Interviewer: The target is a bacterial TusE/DsrC/DsvC family sulfur relay protein, with this sequence: MPNAVLAGIEVEVNDEGFFEDPTQWTEEMATELADIYGVPTPLTDQHWTVLHFMRQEFFEKGTGPTVRKLGKTSGVTVKELYQLFPKGPAKLAARVAGIPKPRGCI

The starting nanobody, numbered sequentially along its chain, is: QVKLQESGGGLVQPGESLTLSCAVSVRLSSNSIMGWYRQAPGKQREMVASIFSSGRAYYLDSVKGRFTVSRDNTKNTVKLQMNSLKPEDTAIYYCNALNYSNGNGNSYWGQGTQVTVSS

The predicted pose of the binder on its target:
Amino acid sequence: MPNAVLAGIEVEVNDEGFFEDPTQWTEEMATELADIYGVPTPLTDQHWTVLHFMRQEFFEKGTGPTVRKLGKTSGVTVKELYQLFPKGPAKLAARVAGIPKPRGCI
Amino acid sequence: QVKLQESGGGLVQPGESLTLSCAVSVRLSSNSIMGWYRQAPGKQREMVASIFSSGRAYYLDSVKGRFTVSRDNTKNTVKLQMNSLKPEDTAIYYCNALNYSNGNGNSYWGQGTQVTVSS
């Protein structure tokens, strides 16, 4: 299985670069992943809020939330989601949040 | 399993302050996230404030500047200082932990404490 090095730590990723083991993720990794995938840094409170909801949904439900569910539950609107994570907010947020690729892709 | 106990809720008048506290009975991982959610009647639960073990905190926009979350890793507690309370802050407030141990990750919830700000 391929490994990536983030914040000096080896993590398991799949062929597309999504985390296999989300328990390895740290806040330092989120900053590095944002740089890798083109999310502007420093991450704002809205970025962190979205990453939090991505991870919480994954650990509770087995997959990350849709853009629609994030817009309803996170306090971050759908418009804001596209500003924070352009071109595919659920997929891009899942990369930075260190969870597997969401089903139903954005 | 993580046991979370909230305290400090109550009835207050607008403009007053409350401090919520949450005690955690198990060891937290270094990458754990703790925080506070609230749920008003007929509304979905929303994140109010969260904090990493490093002290990095983030807030719901409507409470930023009025609420402060803090975390004492030695005592395994998280607190929410709520200043300038408004009737819109009336809700049940829940402590939450995103924690990891033995290759598992879990989202754990307390039972909630009522905060009522009179209108």

Designer: Every structure and binding outcome here is a computed prediction, with nothing measured in an assay.

Interviewer: Take the binder swaps L98F and Y100V, both in CDR3. Leu98 rests on the target's Gln56, while Tyr100 lies against its Thr23 and Phe59 and hydrogen-bonds to its Arg55.

Designer: The pair is predicted to be very harmful, leaving no reliable docking. Valine probably cannot match tyrosine's reach, though phenylalanine may also crowd its site.

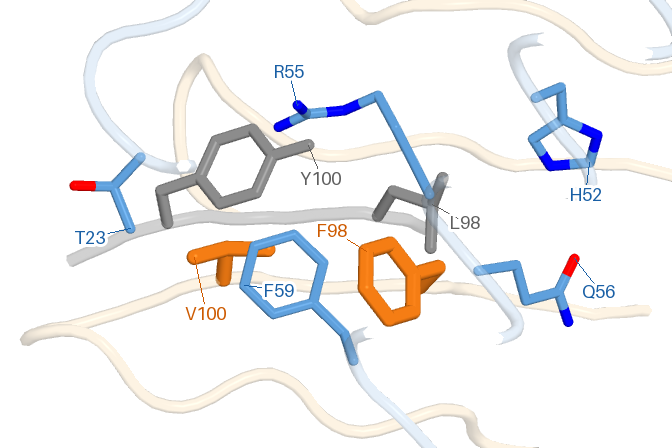
L98F and Y100V near target Arg55, Gln56 and Phe59, with old side chains gray, new ones orange and target residues blue. Each close-up shows one of several predicted models, with close polar atoms joined by dashes; the text goes by what most predictions agree on, which may be fewer bonds.

Interviewer: What about N31M, S50Q and Y100K? Asn31 in CDR1 hydrogen-bonds to the target backbone at Thr23 and Trp25, Ser50 in CDR2 to target His52, and Tyr100 to target Arg55.

Designer: These are predicted to be severely harmful, and the complex becomes uncertain. Methionine lacks asparagine's polar amide, and lysine may be repelled by Arg55.

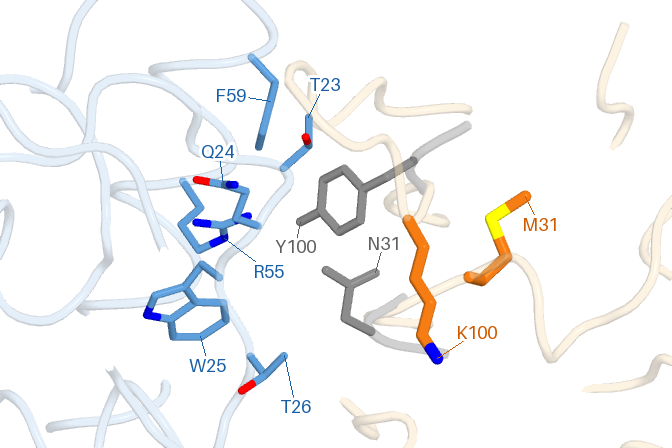
Y100K and N31M, overlaid on the earlier pose, near target Thr23, Trp25 and Arg55.

Interviewer: And F52S, G103A and S107A? Phe52 sits against target Trp25, Glu27 and Trp48. In CDR3, Gly103 grazes target Thr23, and Ser107 hydrogen-bonds to target Gln56 and Glu60.

Designer: The prediction is very harmful, with no dependable pose. Losing both an aromatic ring and a bonding hydroxyl plausibly weakens two separate patches.

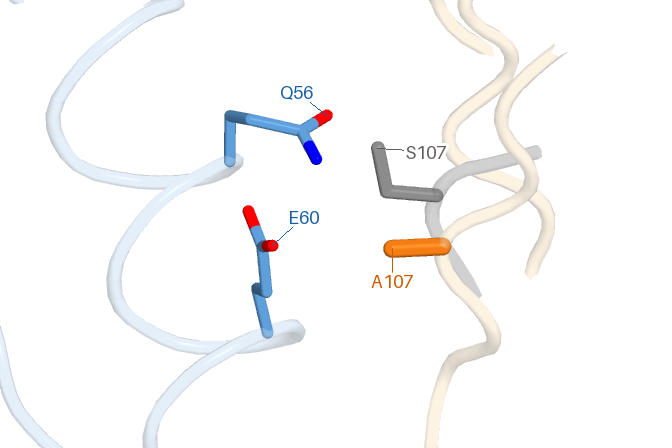
S107A beside target Gln56 and Glu60.

Interviewer: Consider S54H with Y100D. Ser54 in CDR2 hydrogen-bonds to target Glu27, and Tyr100 spans target Thr23, Arg55 and Phe59.

Designer: No convincing complex forms, and the candidate is predicted to be very harmful. Aspartate might suit Arg55 by charge, but probably cannot replace the ring's packing.

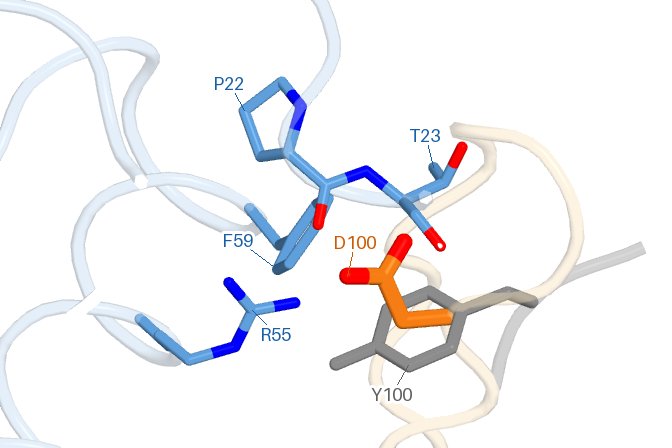
Y100D, overlaid on the earlier pose, near target Thr23, Arg55 and Phe59.

Interviewer: How about R56Y and G105S? Arg56 in CDR2 forms a salt bridge with target Glu27 and leans on target Trp48. Gly105 skims target Thr23 and Phe59.

Designer: They are predicted to be strongly harmful, with the docking unresolved. Tyrosine gives up the charge, and serine may restrict CDR3.

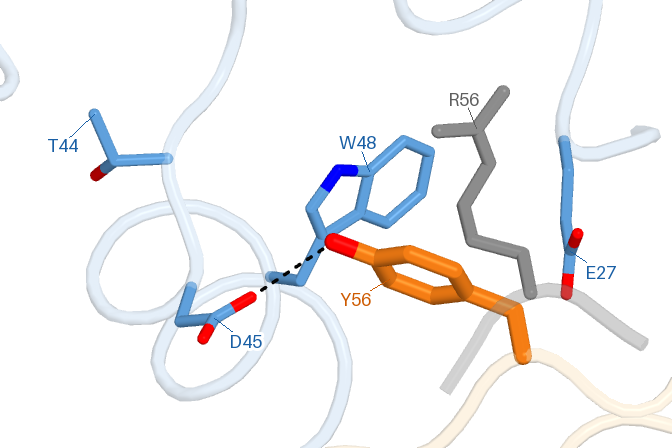
R56Y near target Glu27 and Trp48.

Interviewer: Then I33M, S54E and Y58V? Ile33 in CDR1 touches target His52, and Ser54 bonds to target Glu27. Tyr58 in CDR2 covers target Asp45, Trp48, Thr49 and His52, hydrogen-bonding to the last.

Designer: This trio is predicted to be helpful and becomes the incumbent. Met33 reaches Arg55 as well as His52. Glu54 bonds to Glu27 through backbone, despite their like charges. Val58 keeps only Trp48 and Thr49, and binder Tyr59 loses its bond to Asp45, but binder Ser50 and Phe52 now pack against His52. Removing the bulky tyrosine may let the binder settle around that histidine, though no swap is tested alone.

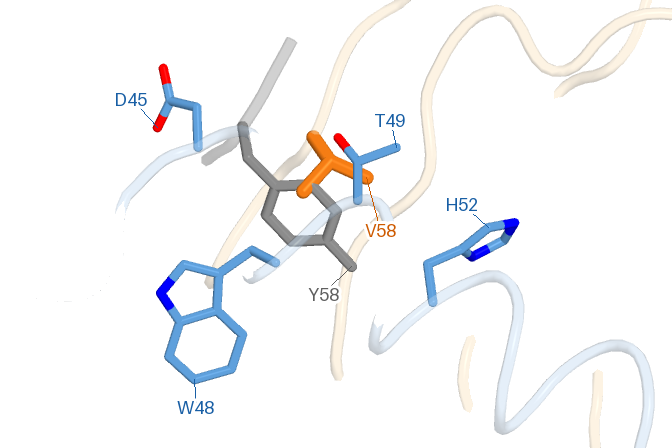
Y58V near target Trp48, Thr49 and His52.

Interviewer: From there, N31Y and Y100N? Asn31 now bonds to the backbone of target Pro22 and touches Thr23. Tyr100 nestles among target Pro22, Thr23, Phe58 and Phe59.

Designer: That is predicted to be harmful. Tyr31 finds no lasting contact, and Asn100 keeps only Thr23. A small polar group seems a poor match for this largely nonpolar patch.

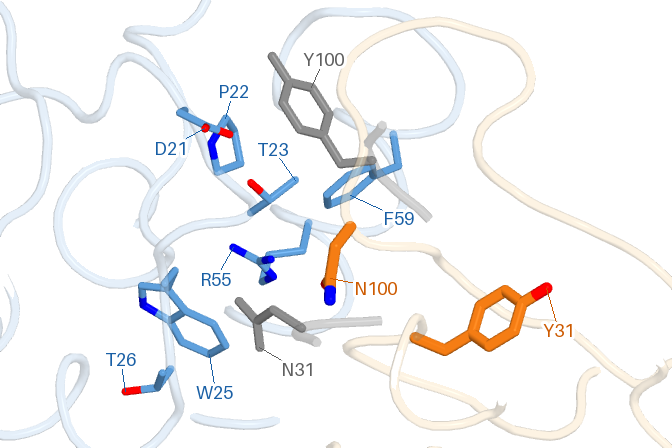
Y100N and N31Y near target Pro22, Thr23 and Phe59.

Interviewer: What of S30A, N31Y and N106Y? Ser30 has no stable partner, Asn31 holds target Pro22 and Thr23, and Asn106 brushes target Phe59.

Designer: Together they are predicted to be very harmful, giving no trustworthy pose. Losing Asn31's bond may contribute, as may the bulk of two tyrosines.

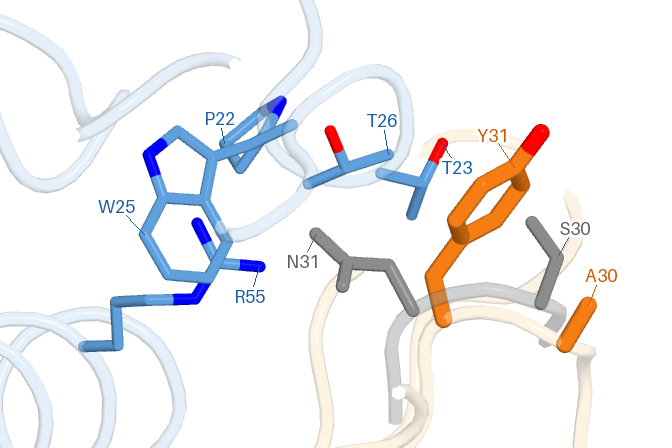
N31Y and S30A near target Pro22 and Thr23.

Interviewer: Take E54A, G55L and R56S in CDR2. Glu54 and Arg56 make backbone hydrogen bonds with target Glu27, Gly55 grazes it, and Arg56 also meets target Trp48.

Designer: The set is predicted to be harmful. Ala54 loses contact, Leu55 hardly reaches Glu27, and Ser56 touches Glu27 but leaves Trp48. Both backbone bonds vanish, suggesting that the loop's shape matters.

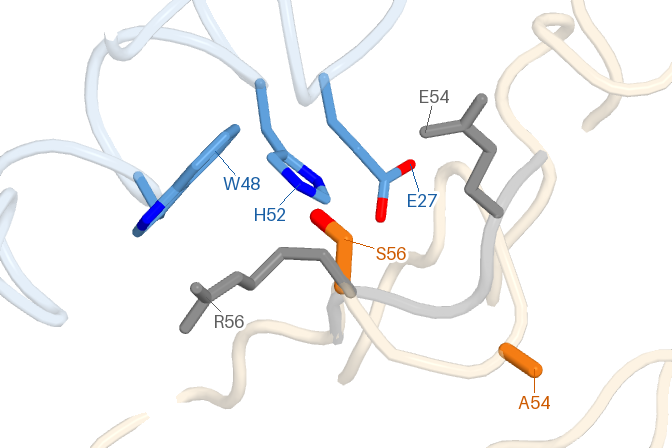
E54A and R56S near target Glu27 and Trp48, with the old binder overlaid on the new pose.

Interviewer: And L98F with S107G? Leu98 lies on target Gln56 and Phe59, and Ser107 bonds to target Gln56 and Glu60.

Designer: Very harmful, by prediction, with no settled docking. Glycine removes the hydroxyl, and phenylalanine may again be too large against this helix.

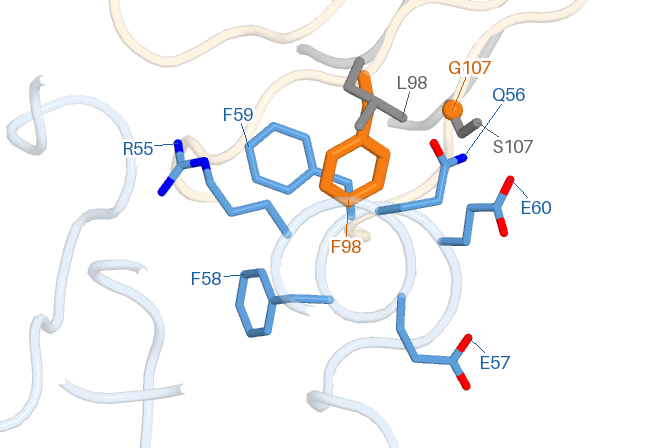
L98F and S107G, overlaid on the earlier pose, near target Gln56, Phe59 and Glu60.

Interviewer: What about N31V, Y100E and G105P? Asn31 bonds to target Pro22, Tyr100 fills the patch from there to target Phe59, and Gly105 skims Phe59.

Designer: The pose becomes unreliable, and the swaps are predicted to be severely harmful. Valine's side chain cannot hydrogen-bond, glutamate brings charge to a greasy patch, and proline stiffens the loop. Any could be responsible.

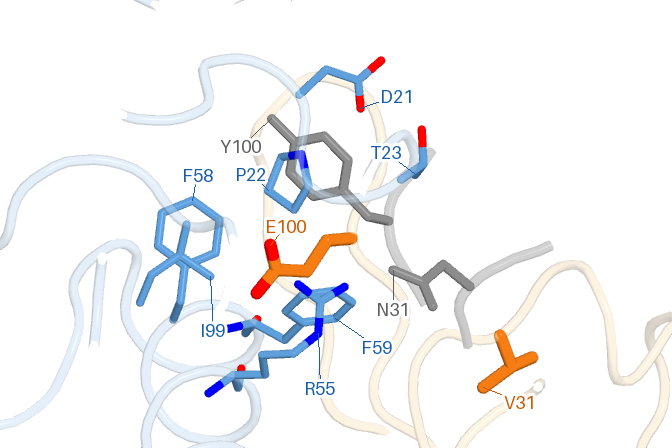
Y100E and N31V, overlaid on the earlier pose, near target Pro22, Thr23 and Phe59.

Interviewer: Consider S29N, Y100D and S107T. Ser29 has no steady partner, Tyr100 occupies that same patch, and Ser107 bonds to target Gln56 and Glu60.

Designer: These are predicted to be harmful. Asn29 just reaches target Thr23, Asp100 disengages, and Thr107 touches Glu60 without either hydrogen bond. Threonine's extra methyl may misalign its hydroxyl.

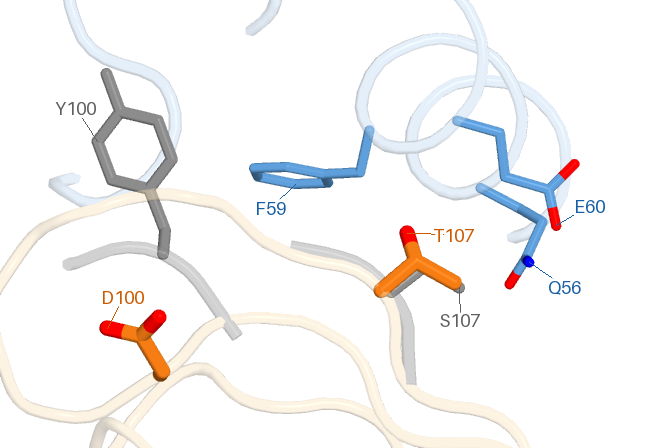
Y100D and S107T near target Gln56, Phe59 and Glu60, with the old binder overlaid on the new pose.

Interviewer: How do R56K and V58P fare? Arg56 engages target Glu27 and Trp48, and Val58 rests on target Trp48 and Thr49.

Designer: They are predicted to be harmful. Lys56 keeps Trp48 but loses Glu27, while Pro58 trades Thr49 for Asp45. Framework Tyr37 also loses its bond to target His52, so the binder may have shifted.

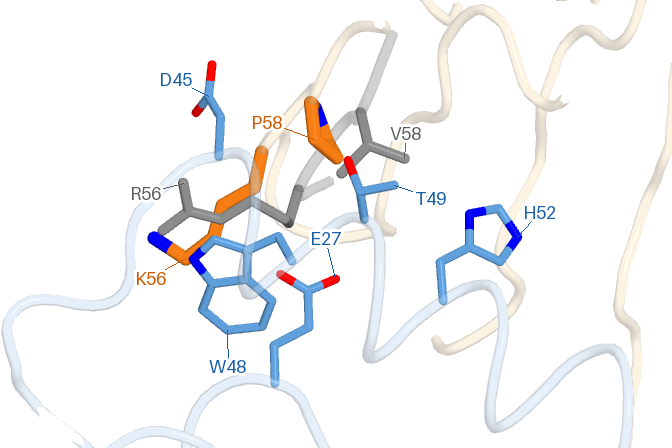
V58P and R56K near target Glu27, Asp45 and Trp48.

Interviewer: And V58T, Y100F and S107R? Val58 touches target Trp48 and Thr49, Tyr100 the target's Phe59 patch, and Ser107 its Gln56 and Glu60.

Designer: The result is predicted to be very harmful, with no credible pose. Arginine may not fit serine's space, and the accompanying swaps prevent any verdict on Tyr100's hydroxyl.

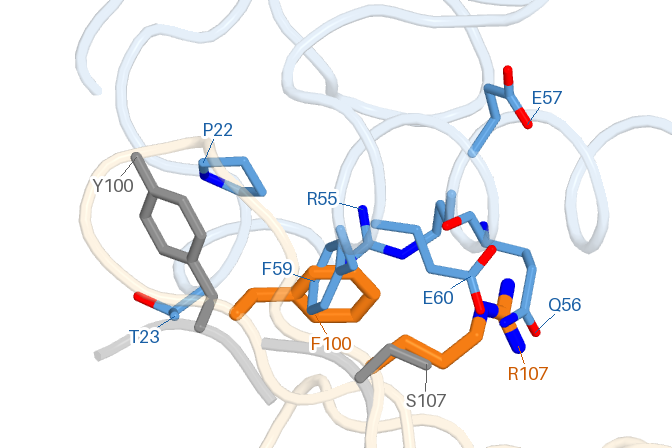
Y100F and S107R, overlaid on the earlier pose, near target Gln56, Phe59 and Glu60.

Interviewer: What about S50A and R56L? Ser50 hydrogen-bonds to target His52, and Arg56 contacts target Glu27 and Trp48.

Designer: This pair is predicted to be strongly harmful. Ala50 still touches His52 and Leu56 still touches Trp48, but both hydrogen bonds go. Packing alone appears insufficient here.

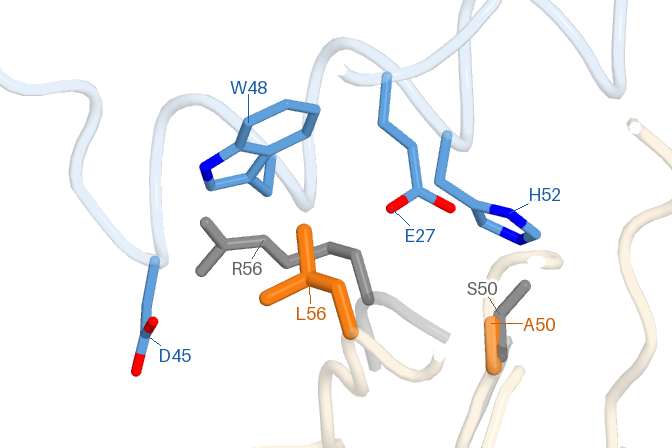
R56L and S50A near target Glu27, Trp48 and His52.

Interviewer: Take R56I with S107R. The old residues bond to target Glu27 and to target Gln56 and Glu60, respectively.

Designer: Very harmful is the prediction, and the docking is uncertain. Arginine could pair with Glu60 in principle, but disturbing both polar anchors probably outweighs that.

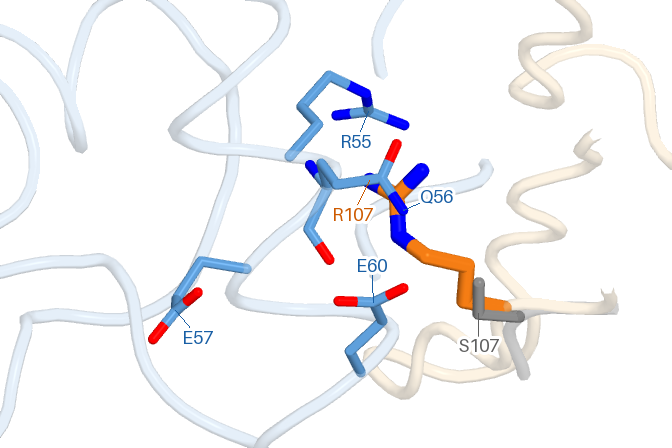
S107R, overlaid on the earlier pose, near target Gln56 and Glu60.

Interviewer: Then V58Y and N106Y? Val58 sits on target Trp48 and Thr49, and Asn106 lightly touches target Phe59.

Designer: They are predicted to be very harmful. Tyr58 meets Asp45 and Trp48 without regaining His52, Tyr106 has no lasting partner, and binder Tyr37 loses its bonds to target His52 and Gln56. The restored ring may push the binder aside, though N106Y could share the blame.

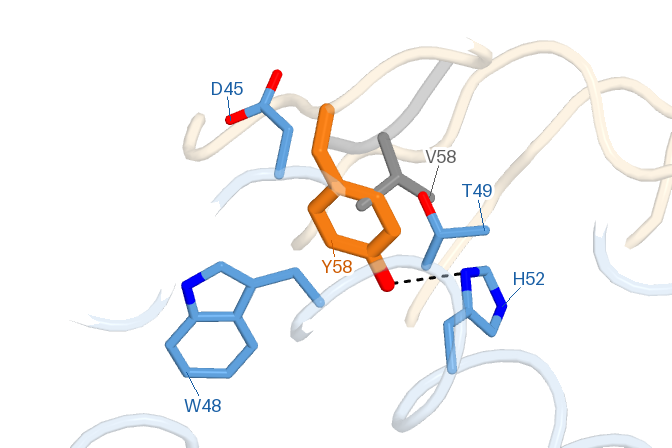
V58Y near target Asp45, Trp48 and His52.

Interviewer: What of S53T and N104K? Ser53 in CDR2 makes a backbone hydrogen bond with target Glu27, and Asn104 in CDR3 has no stable contact.

Designer: The pair is predicted to be helpful and takes over as the incumbent. Thr53 keeps the bond, and Lys104 stays unengaged. Elsewhere, binder Ser30 gains target Thr23, Met33 gains target Gln56, and Asn106 bonds backbone to backbone with target Phe59. The swapped residues' own contacts do not explain the gain, but the loops may sit better.

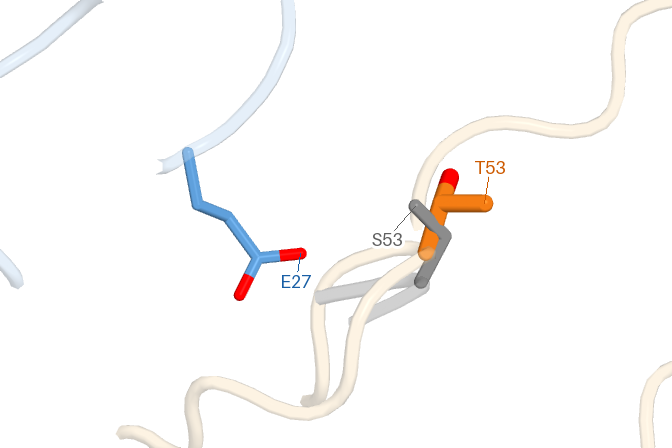
S53T beside target Glu27.

Interviewer: And S32R with N99D? Ser32 in CDR1 hydrogen-bonds to target Arg55 and touches Phe59, which Asn99 in CDR3 grazes.

Designer: That is predicted to be severely harmful, leaving no reliable complex. Arginine beside Arg55 probably brings crowding and repulsion, though the aspartate may contribute.

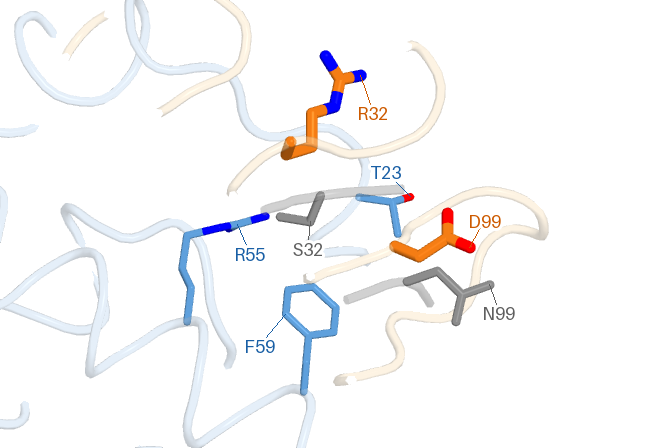
S32R and N99D near target Arg55 and Phe59.

Interviewer: Which design comes out best?

Designer: The incumbent carrying I33M, S53T, S54E, Y58V and N104K, which is predicted to be far better than the start and has a confidently modelled interface: QVKLQESGGGLVQPGESLTLSCAVSVRLSSNSMMGWYRQAPGKQREMVASIFTEGRAVYLDSVKGRFTVSRDNTKNTVKLQMNSLKPEDTAIYYCNALNYSNGKGNSYWGQGTQVTVSS

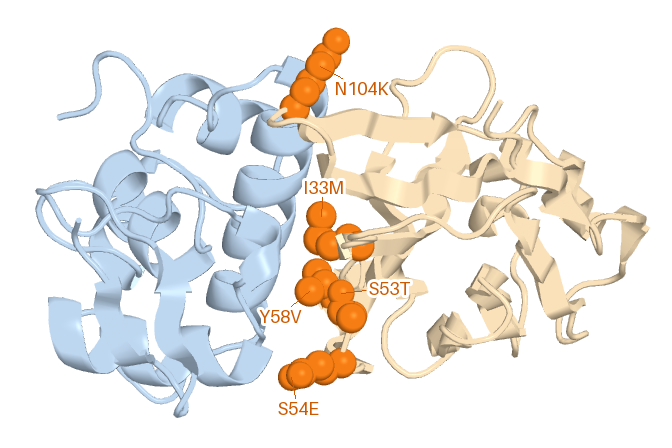
The final complex, with the target pale blue, the binder pale orange and changed side chains as orange spheres.

Interviewer: So what does this target want?

Designer: The predictions favor close packing and hydrogen bonds along the target helix from Trp48 to Glu60. Around its His52, the binder supplies flexible Met33, aromatic Phe52, framework Met47 and hydroxyls from Tyr37 and Ser50, with compact Val58 nearby. Target Glu27 takes backbone bonds from binder positions 53 to 56, and Arg56 also covers Trp48. Small, polar Ser32 and Ser107 suit target Arg55 and Glu60, while Leu98 and the ring of Tyr100 cover the Phe59 region.

The predictions argue against replacing binder Asn31, Arg56, Tyr100 or Ser107, and against adding bulk at 32, 58, 98 or 106. Since the swaps always come in groups, each of these preferences is an inference.